Engineer: The target is L-rhamnose mutarotase from Clostridia: MERVAFRLKLRPGKKEEYKKMHDEIWPEMLAVLAEAKISNYTIWCSGDDLFGYYEVPDRNHSNRVLASSPVIARWNEVMANIYYPDIDPETGTVREMELMFKYNLTE
The starting binder is a nanobody, numbered sequentially: QVQLVESGGGLVQSGDSLRLSCTASGRFISRNIMGWYRQAPGKRRELVADIGPRGDARYADSVKGRFTISRDNTKDTVYLQMNSLKPEDTAVYYCNAFFGMAFLVYWGKGTQVTVSS

In silico complex, binder last:
Amino acid sequence: MERVAFRLKLRPGKKEEYKKMHDEIWPEMLAVLAEAKISNYTIWCSGDDLFGYYEVPDRNHSNRVLASSPVIARWNEVMANIYYPDIDPETGTVREMELMFKYNLTE
Amino acid sequence: QVQLVESGGGLVQSGDSLRLSCTASGRFISRNIMGWYRQAPGKRRELVADIGPRGDARYADSVKGRFTISRDNTKDTVYLQMNSLKPEDTAVYYCNAFFGMAFLVYWGKGTQVTVSS
């Protein structure tokens, strides 16, 4: 089981809209998350900072499902008005967080 | 699969203008955030500007008021209009595309901009 933690930044004043989009998440989005085998997905907010965590058996599989989905493409278009990418300028990839502790995890 | 090709770099004098272009190929480019980053010799790569599919833009403080990012989704092209160029703007300029939920970032090979005093 792979565990992914990531950061994003909200555009100014967009916290409520971000929450609403997820509270009213499209059923099609839930179907894509299931196809990607994403589980235990939580997103947390402090000020304008977003922190996400999810688990997948195979990141290569999930990345292919997400990158090729027209549902995800529509979601990305809407969400681009709500947050900024948090790209690590040294690696050129999305800024991910290191796992520093785990307790009572299966596998 | 996704390819990004920058053009429009060159050697100019302080106070001049340049327009960079980045043409993307690949599925769903028009639905994603695109941006410009730059890296000067001996410095970290830094954000210059990015732009959402509907035109919402963000700029680094060092370029605000001088640079303008825009996009043409019919051509899958993003532009960086750079006005009032300074020697400090000398860098390799990289285009990128960010695929939101997939958390994938694609980069071009870069185009050199050199501003002489």

Analyst: Every structure and outcome here is a computed prediction, with no binding measured.

Engineer: Does F28R+N32E strengthen the binder's hold on the target?

Analyst: No, predicted binding gets much weaker. In CDR1, F28 lies against the target's S68, S69, P70 and A73, where arginine finds no lasting contact. N32 hydrogen-bonds to target N76, which glutamate only grazes. Either loss could matter, and the starting design remains the running best.

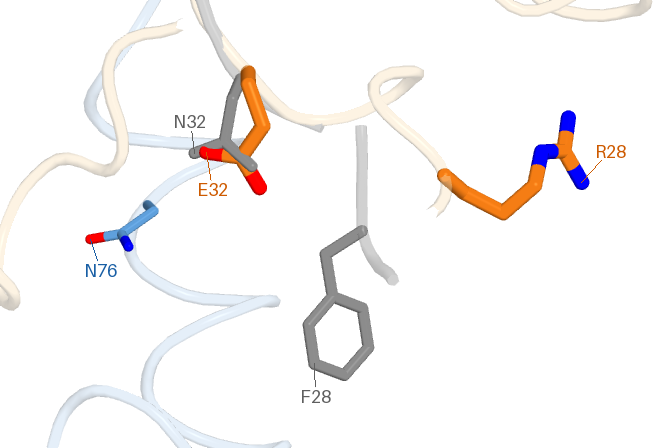
F28R+N32E near target N76, with the old binder overlaid on the new pose, old side chains gray, new ones orange and target residues blue. The close-ups each come from a single predicted structure, whose polar contacts are dashed; the text goes by what most predictions agree on, which may be fewer bonds.

Engineer: After R27Y+D56H, does it bind more or less avidly?

Analyst: Less avidly, the prediction says. Y27 in CDR1 rests on target S68, and H56 in CDR2 hydrogen-bonds to target N81, both previously marginal contacts. These gains don't explain the decline, and the pair is dropped.

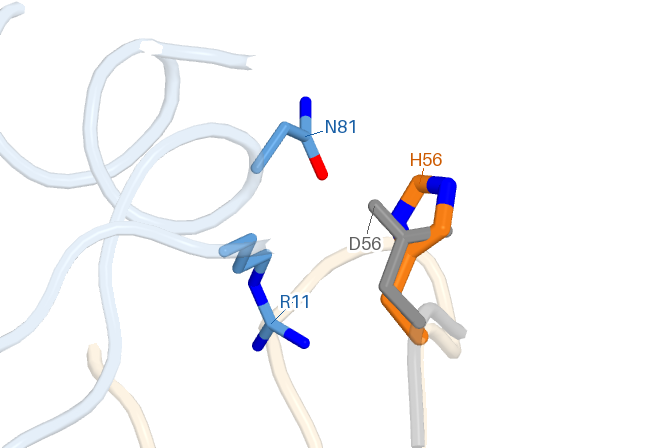
D56H with target R11 and N81.

Engineer: Would L104M compromise the hold?

Analyst: Unlikely; the predicted hold stays about the same. This CDR3 leucine only brushes target N63 and A67, and methionine brushes A67, so little seems at stake. Leucine stays.

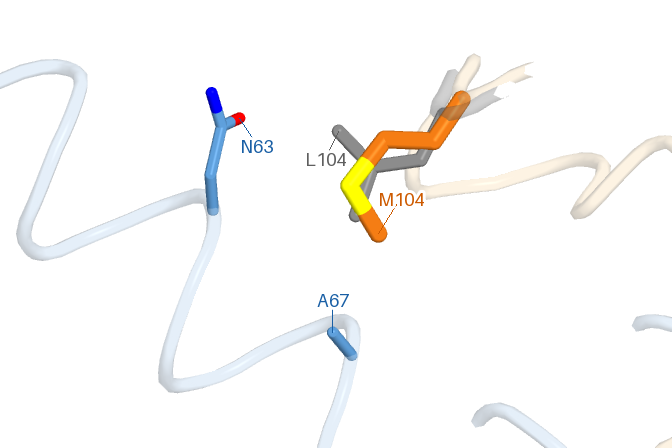
L104M with target N63 and A67.

Engineer: Does it bind better with R31K+A102T?

Analyst: Yes, it is predicted to bind better. K31 in CDR1 preserves arginine's contact with target A73, and its salt bridge and backbone hydrogen bond with E77. T102 in CDR3 keeps target L66 but loses A67. Nearby, the binder's F99 gains a backbone hydrogen bond to target N76, and M101 reaches target L33. CDR3 may sit better, though neither substitution can be credited alone. This becomes the running best.

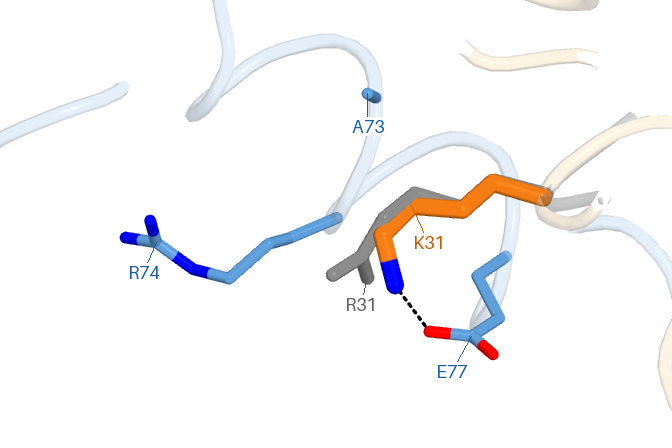
R31K with target A73, R74 and E77.

Engineer: Does F103Y strengthen the hold?

Analyst: No, modelled binding stays roughly where it was. F103 in CDR3 contacts the target's hydrophobic F6 and V94. Tyrosine adds L8 and a hydrogen bond to Y41, but the binder's F99 bond to N76 and M101 contact with L33 disappear, perhaps cancelling the gain. It isn't kept.

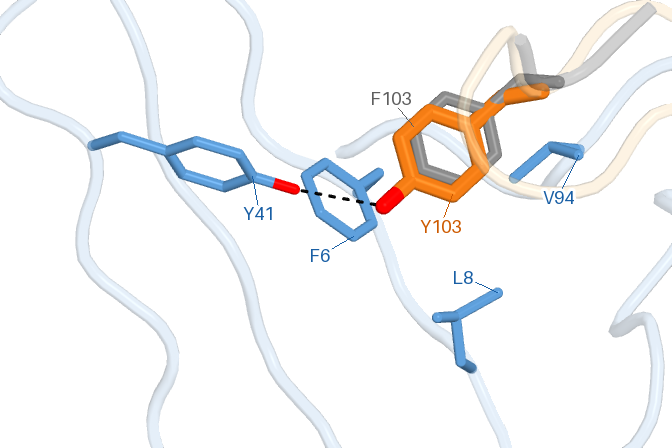
F103Y with target F6, L8, Y41 and V94.

Engineer: After K31D+V105T, is binding more or less avid?

Analyst: Far less avid, by prediction. Aspartate replaces the salt bridge to target E77 with a like charge, which probably repels it. T105 in CDR3 keeps target I87 and trades contact with T93 for a hydrogen bond to G92's backbone. Charge reversal is the likelier cause, though it isn't isolated. Both are dropped.

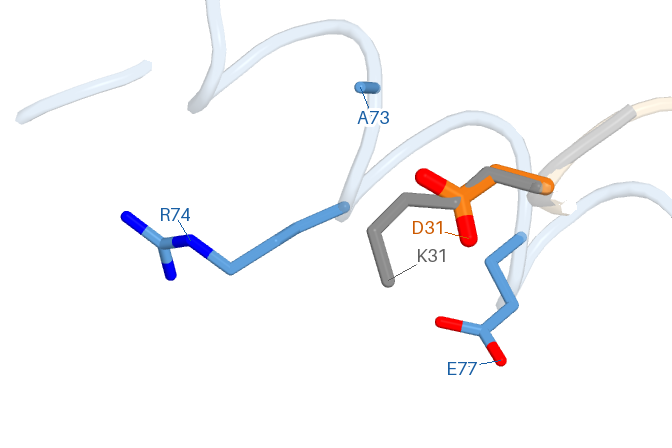
K31D with target A73, R74 and E77.

Engineer: Would D50Q+G100N compromise the hold?

Analyst: Yes, severely, as modelled: the binder has no reliable placement. Beforehand, D50 in CDR2 only skims target P85, and G100 in CDR3 skims N76 and Y83. Larger side chains might not fit, but there are no trustworthy new contacts to judge by. Neither is kept.

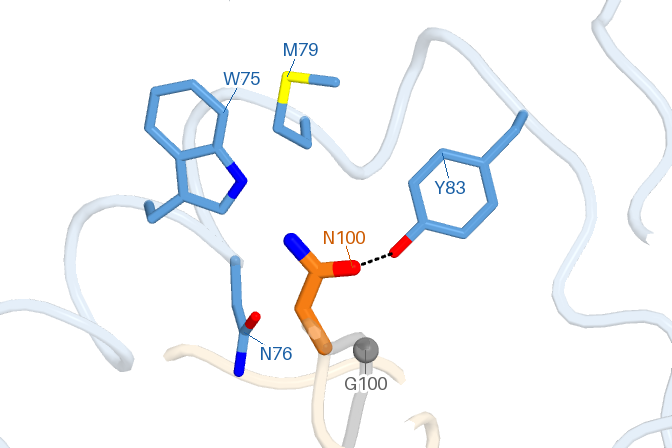
G100N with target W75, N76, M79 and Y83.

Engineer: Is binding better with M101Y?

Analyst: No, it is predicted to be about the same. M101 in CDR3 nestles among the target's M29, L33, I72 and W75, its backbone bonded to N76. Tyrosine preserves this and adds Y41 and L66, while the binder's F99 loses its bond to N76. This hydrophobic pocket seems to accept either, and methionine stays.

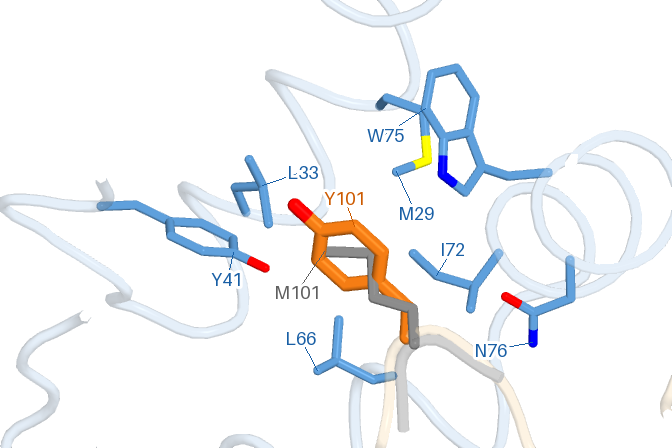
M101Y with target M29, L33, Y41, L66, I72, W75 and N76.

Engineer: Does I33F strengthen the hold?

Analyst: Yes, it strengthens predicted binding. I33 in CDR1 touches target A80 and P85, and phenylalanine also reaches Y83. The binder's F98 shifts from Y83 to I87, D50 settles against P85, and framework R45 bonds to P89's backbone. The larger ring plausibly fills this nonpolar patch better. It joins the running best.

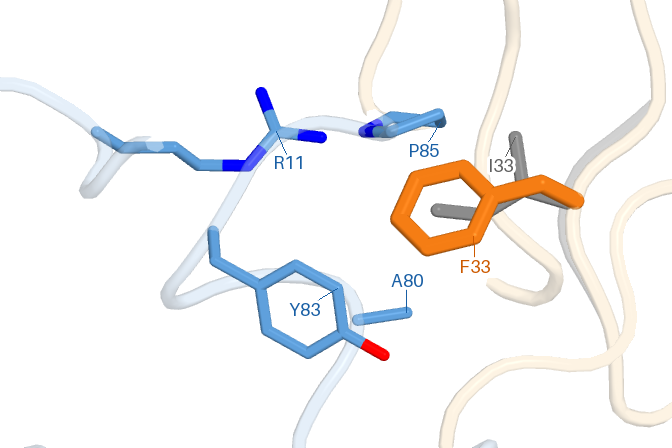
I33F with target R11, A80, Y83 and P85.

Engineer: After P53I+N96R, does it bind more or less avidly?

Analyst: Much less avidly in the prediction, which finds no dependable binding arrangement. P53 in CDR2 had rested against target E77 and A80, while N96 in CDR3 hardly reached I87. Losing proline's rigidity or adding a long charged side chain could be responsible. Both are discarded.

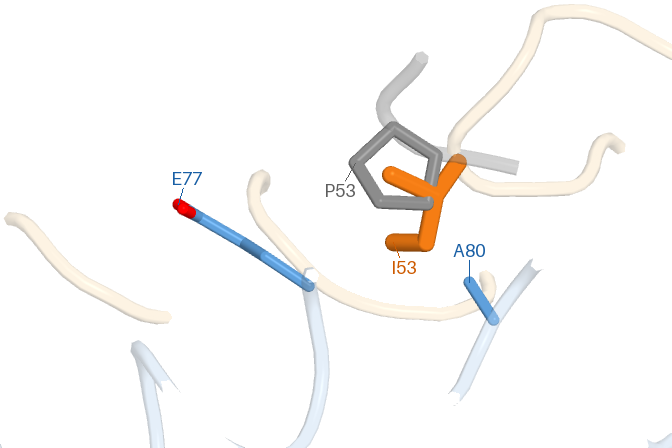
P53I with target E77 and A80.

Engineer: Would F28L+F98L compromise the hold?

Analyst: Yes, the predicted hold weakens greatly. L28 slips off the target's S68, S69, P70 and A73. In CDR3, F98 spans target P85, I87 and V94, whereas leucine retains only P85. The backbone bonds from binder K31 to E77 and M101 to N76 also go. Leucine may be too small at either site, and both rings stay.

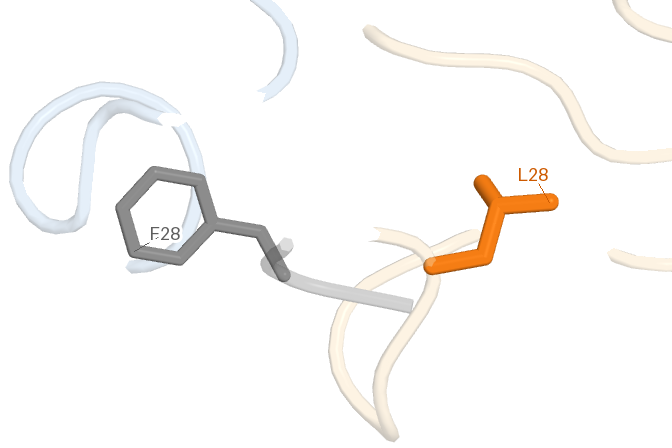
F28L, with the old binder overlaid on the new pose and no target residue near enough to draw.

Engineer: Does it bind better with F103L?

Analyst: No, about the same by prediction. Leucine touches target F6 and V94 just as phenylalanine does, suggesting that this site needs no aromatic ring. The running best is unchanged.

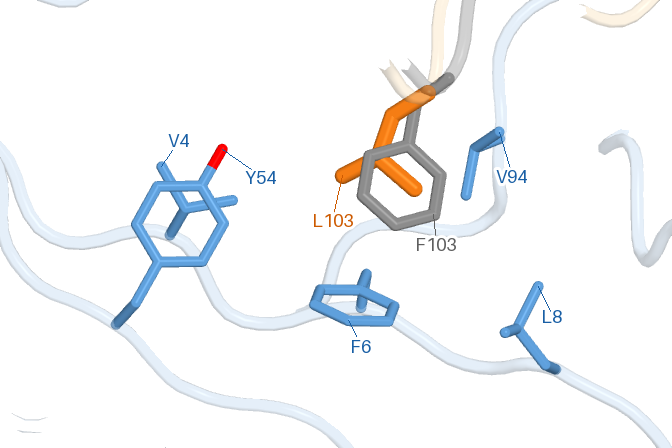
F103L with target V4, F6, L8, Y54 and V94.

Engineer: Does F28L alone strengthen the hold?

Analyst: No, computed binding gets much weaker. Leucine keeps target P70 and A73 but loses S68 and S69, and the binder's K31 loses its backbone bond to E77. This substitution suffices for a large decline, perhaps because the broad ring steadies CDR1 against the target. F28 stays.

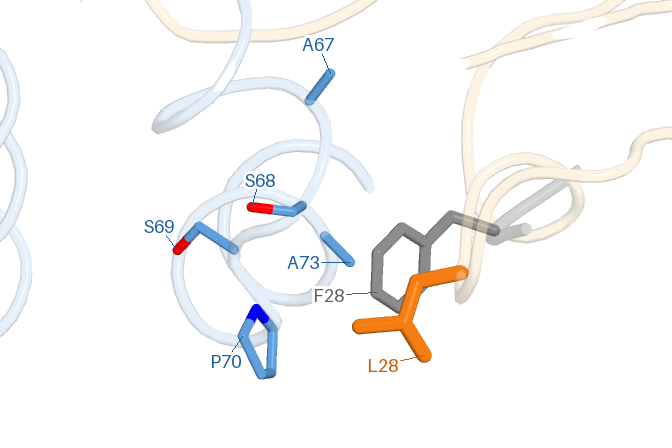
F28L with target A67, S68, S69, P70 and A73.

Engineer: After G52T+F103L, is binding more or less avid?

Analyst: More avid, the prediction suggests. G52 in CDR2 makes no consistent contact, whereas threonine reaches target A80. L103 keeps target F6 and V94, and the binder's F98 regains Y83. Since F103L alone changed little on this same design, threonine probably supplies the gain by filling a gap, though the two may cooperate. Both enter the running best.

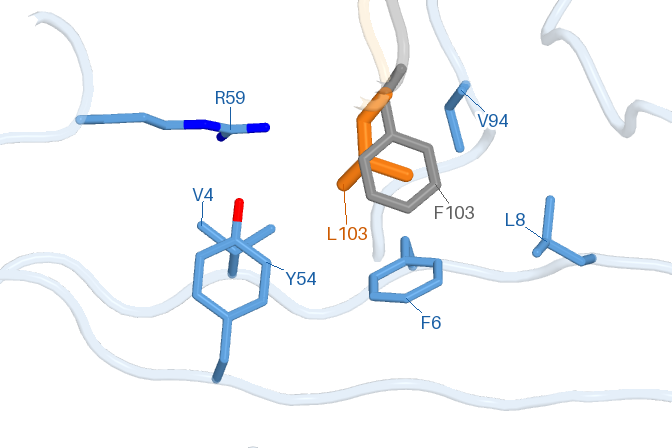
F103L with target V4, F6, L8, Y54, R59 and V94.

Engineer: Would F98H+G100L compromise the hold?

Analyst: Yes, it is expected to loosen sharply. The more polar H98 keeps target P85 and V94, exchanging Y83 for I87. L100 presses against target Y83 and N76, bonding to the latter through its backbone. Meanwhile the binder's F33 loses Y83, and the backbone bonds from K31 to E77 and F99 to N76 vanish. Leucine may crowd its neighbours, but histidine could share the blame. Neither is kept.

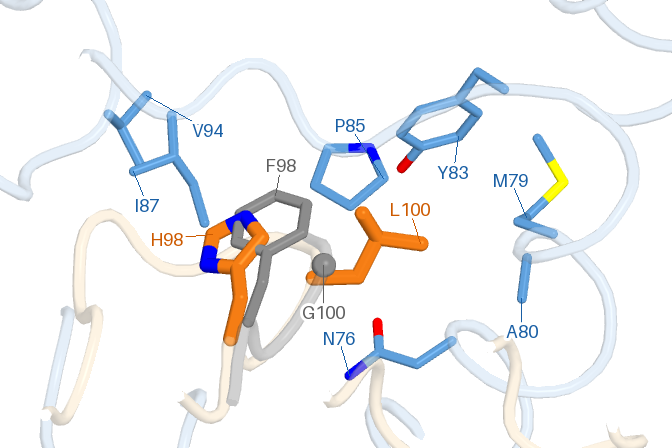
F98H+G100L with target N76, M79, A80, Y83, P85, I87 and V94.

Engineer: Is binding better with D50L?

Analyst: No, it is predicted to be far worse, with no credible placement on the target. D50 rests against target P85, a contact that alone doesn't explain such sensitivity. Its small size or charge may support the surrounding loops, which would also fit the step containing D50Q. Aspartate stays.

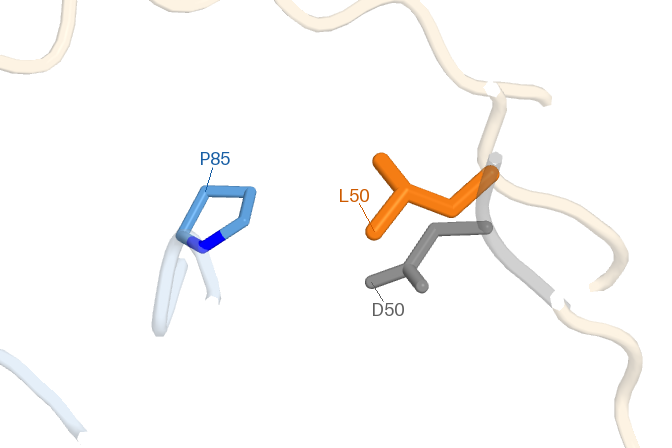
D50L with target P85.

Engineer: Which design comes out best overall?

Analyst: The one carrying R31K+I33F+G52T+A102T+F103L, predicted to bind far better than the start, with a confidently modelled interface: QVQLVESGGGLVQSGDSLRLSCTASGRFISKNFMGWYRQAPGKRRELVADITPRGDARYADSVKGRFTISRDNTKDTVYLQMNSLKPEDTAVYYCNAFFGMTLLVYWGKGTQVTVSS

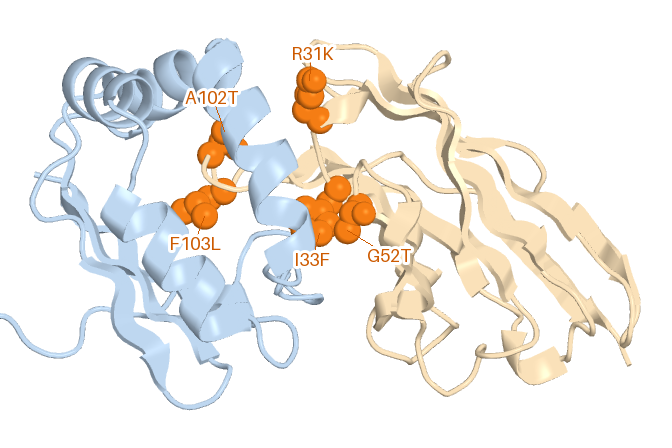
The whole final complex, with the target pale blue, the binder pale orange and side chains that differ from the start as orange spheres.

Engineer: What does this target want from a binder?

Analyst: The predictions favor phenylalanine at binder position 28, against target S68 to A73, and a positive side chain at 31, facing E77. Around target A80, Y83 and P85, they favor phenylalanine at 33 and probably threonine at 52. Position 101 suits methionine or tyrosine in the pocket around target M29 and W75, while 103 accepts leucine or an aromatic ring against F6 and V94.

The best design also hydrogen-bonds to target N76 through N32 and the backbones of F99 and M101, and its framework R44 pairs with target E90. The predictions favor keeping binder D50 and, less certainly because they changed only in pairs, N32, P53, N96, F98 and G100. They argue against leucine at 28 or 50, probably against negative charge beside target E77, and against trusting added contacts that come at the cost of existing backbone hydrogen bonds.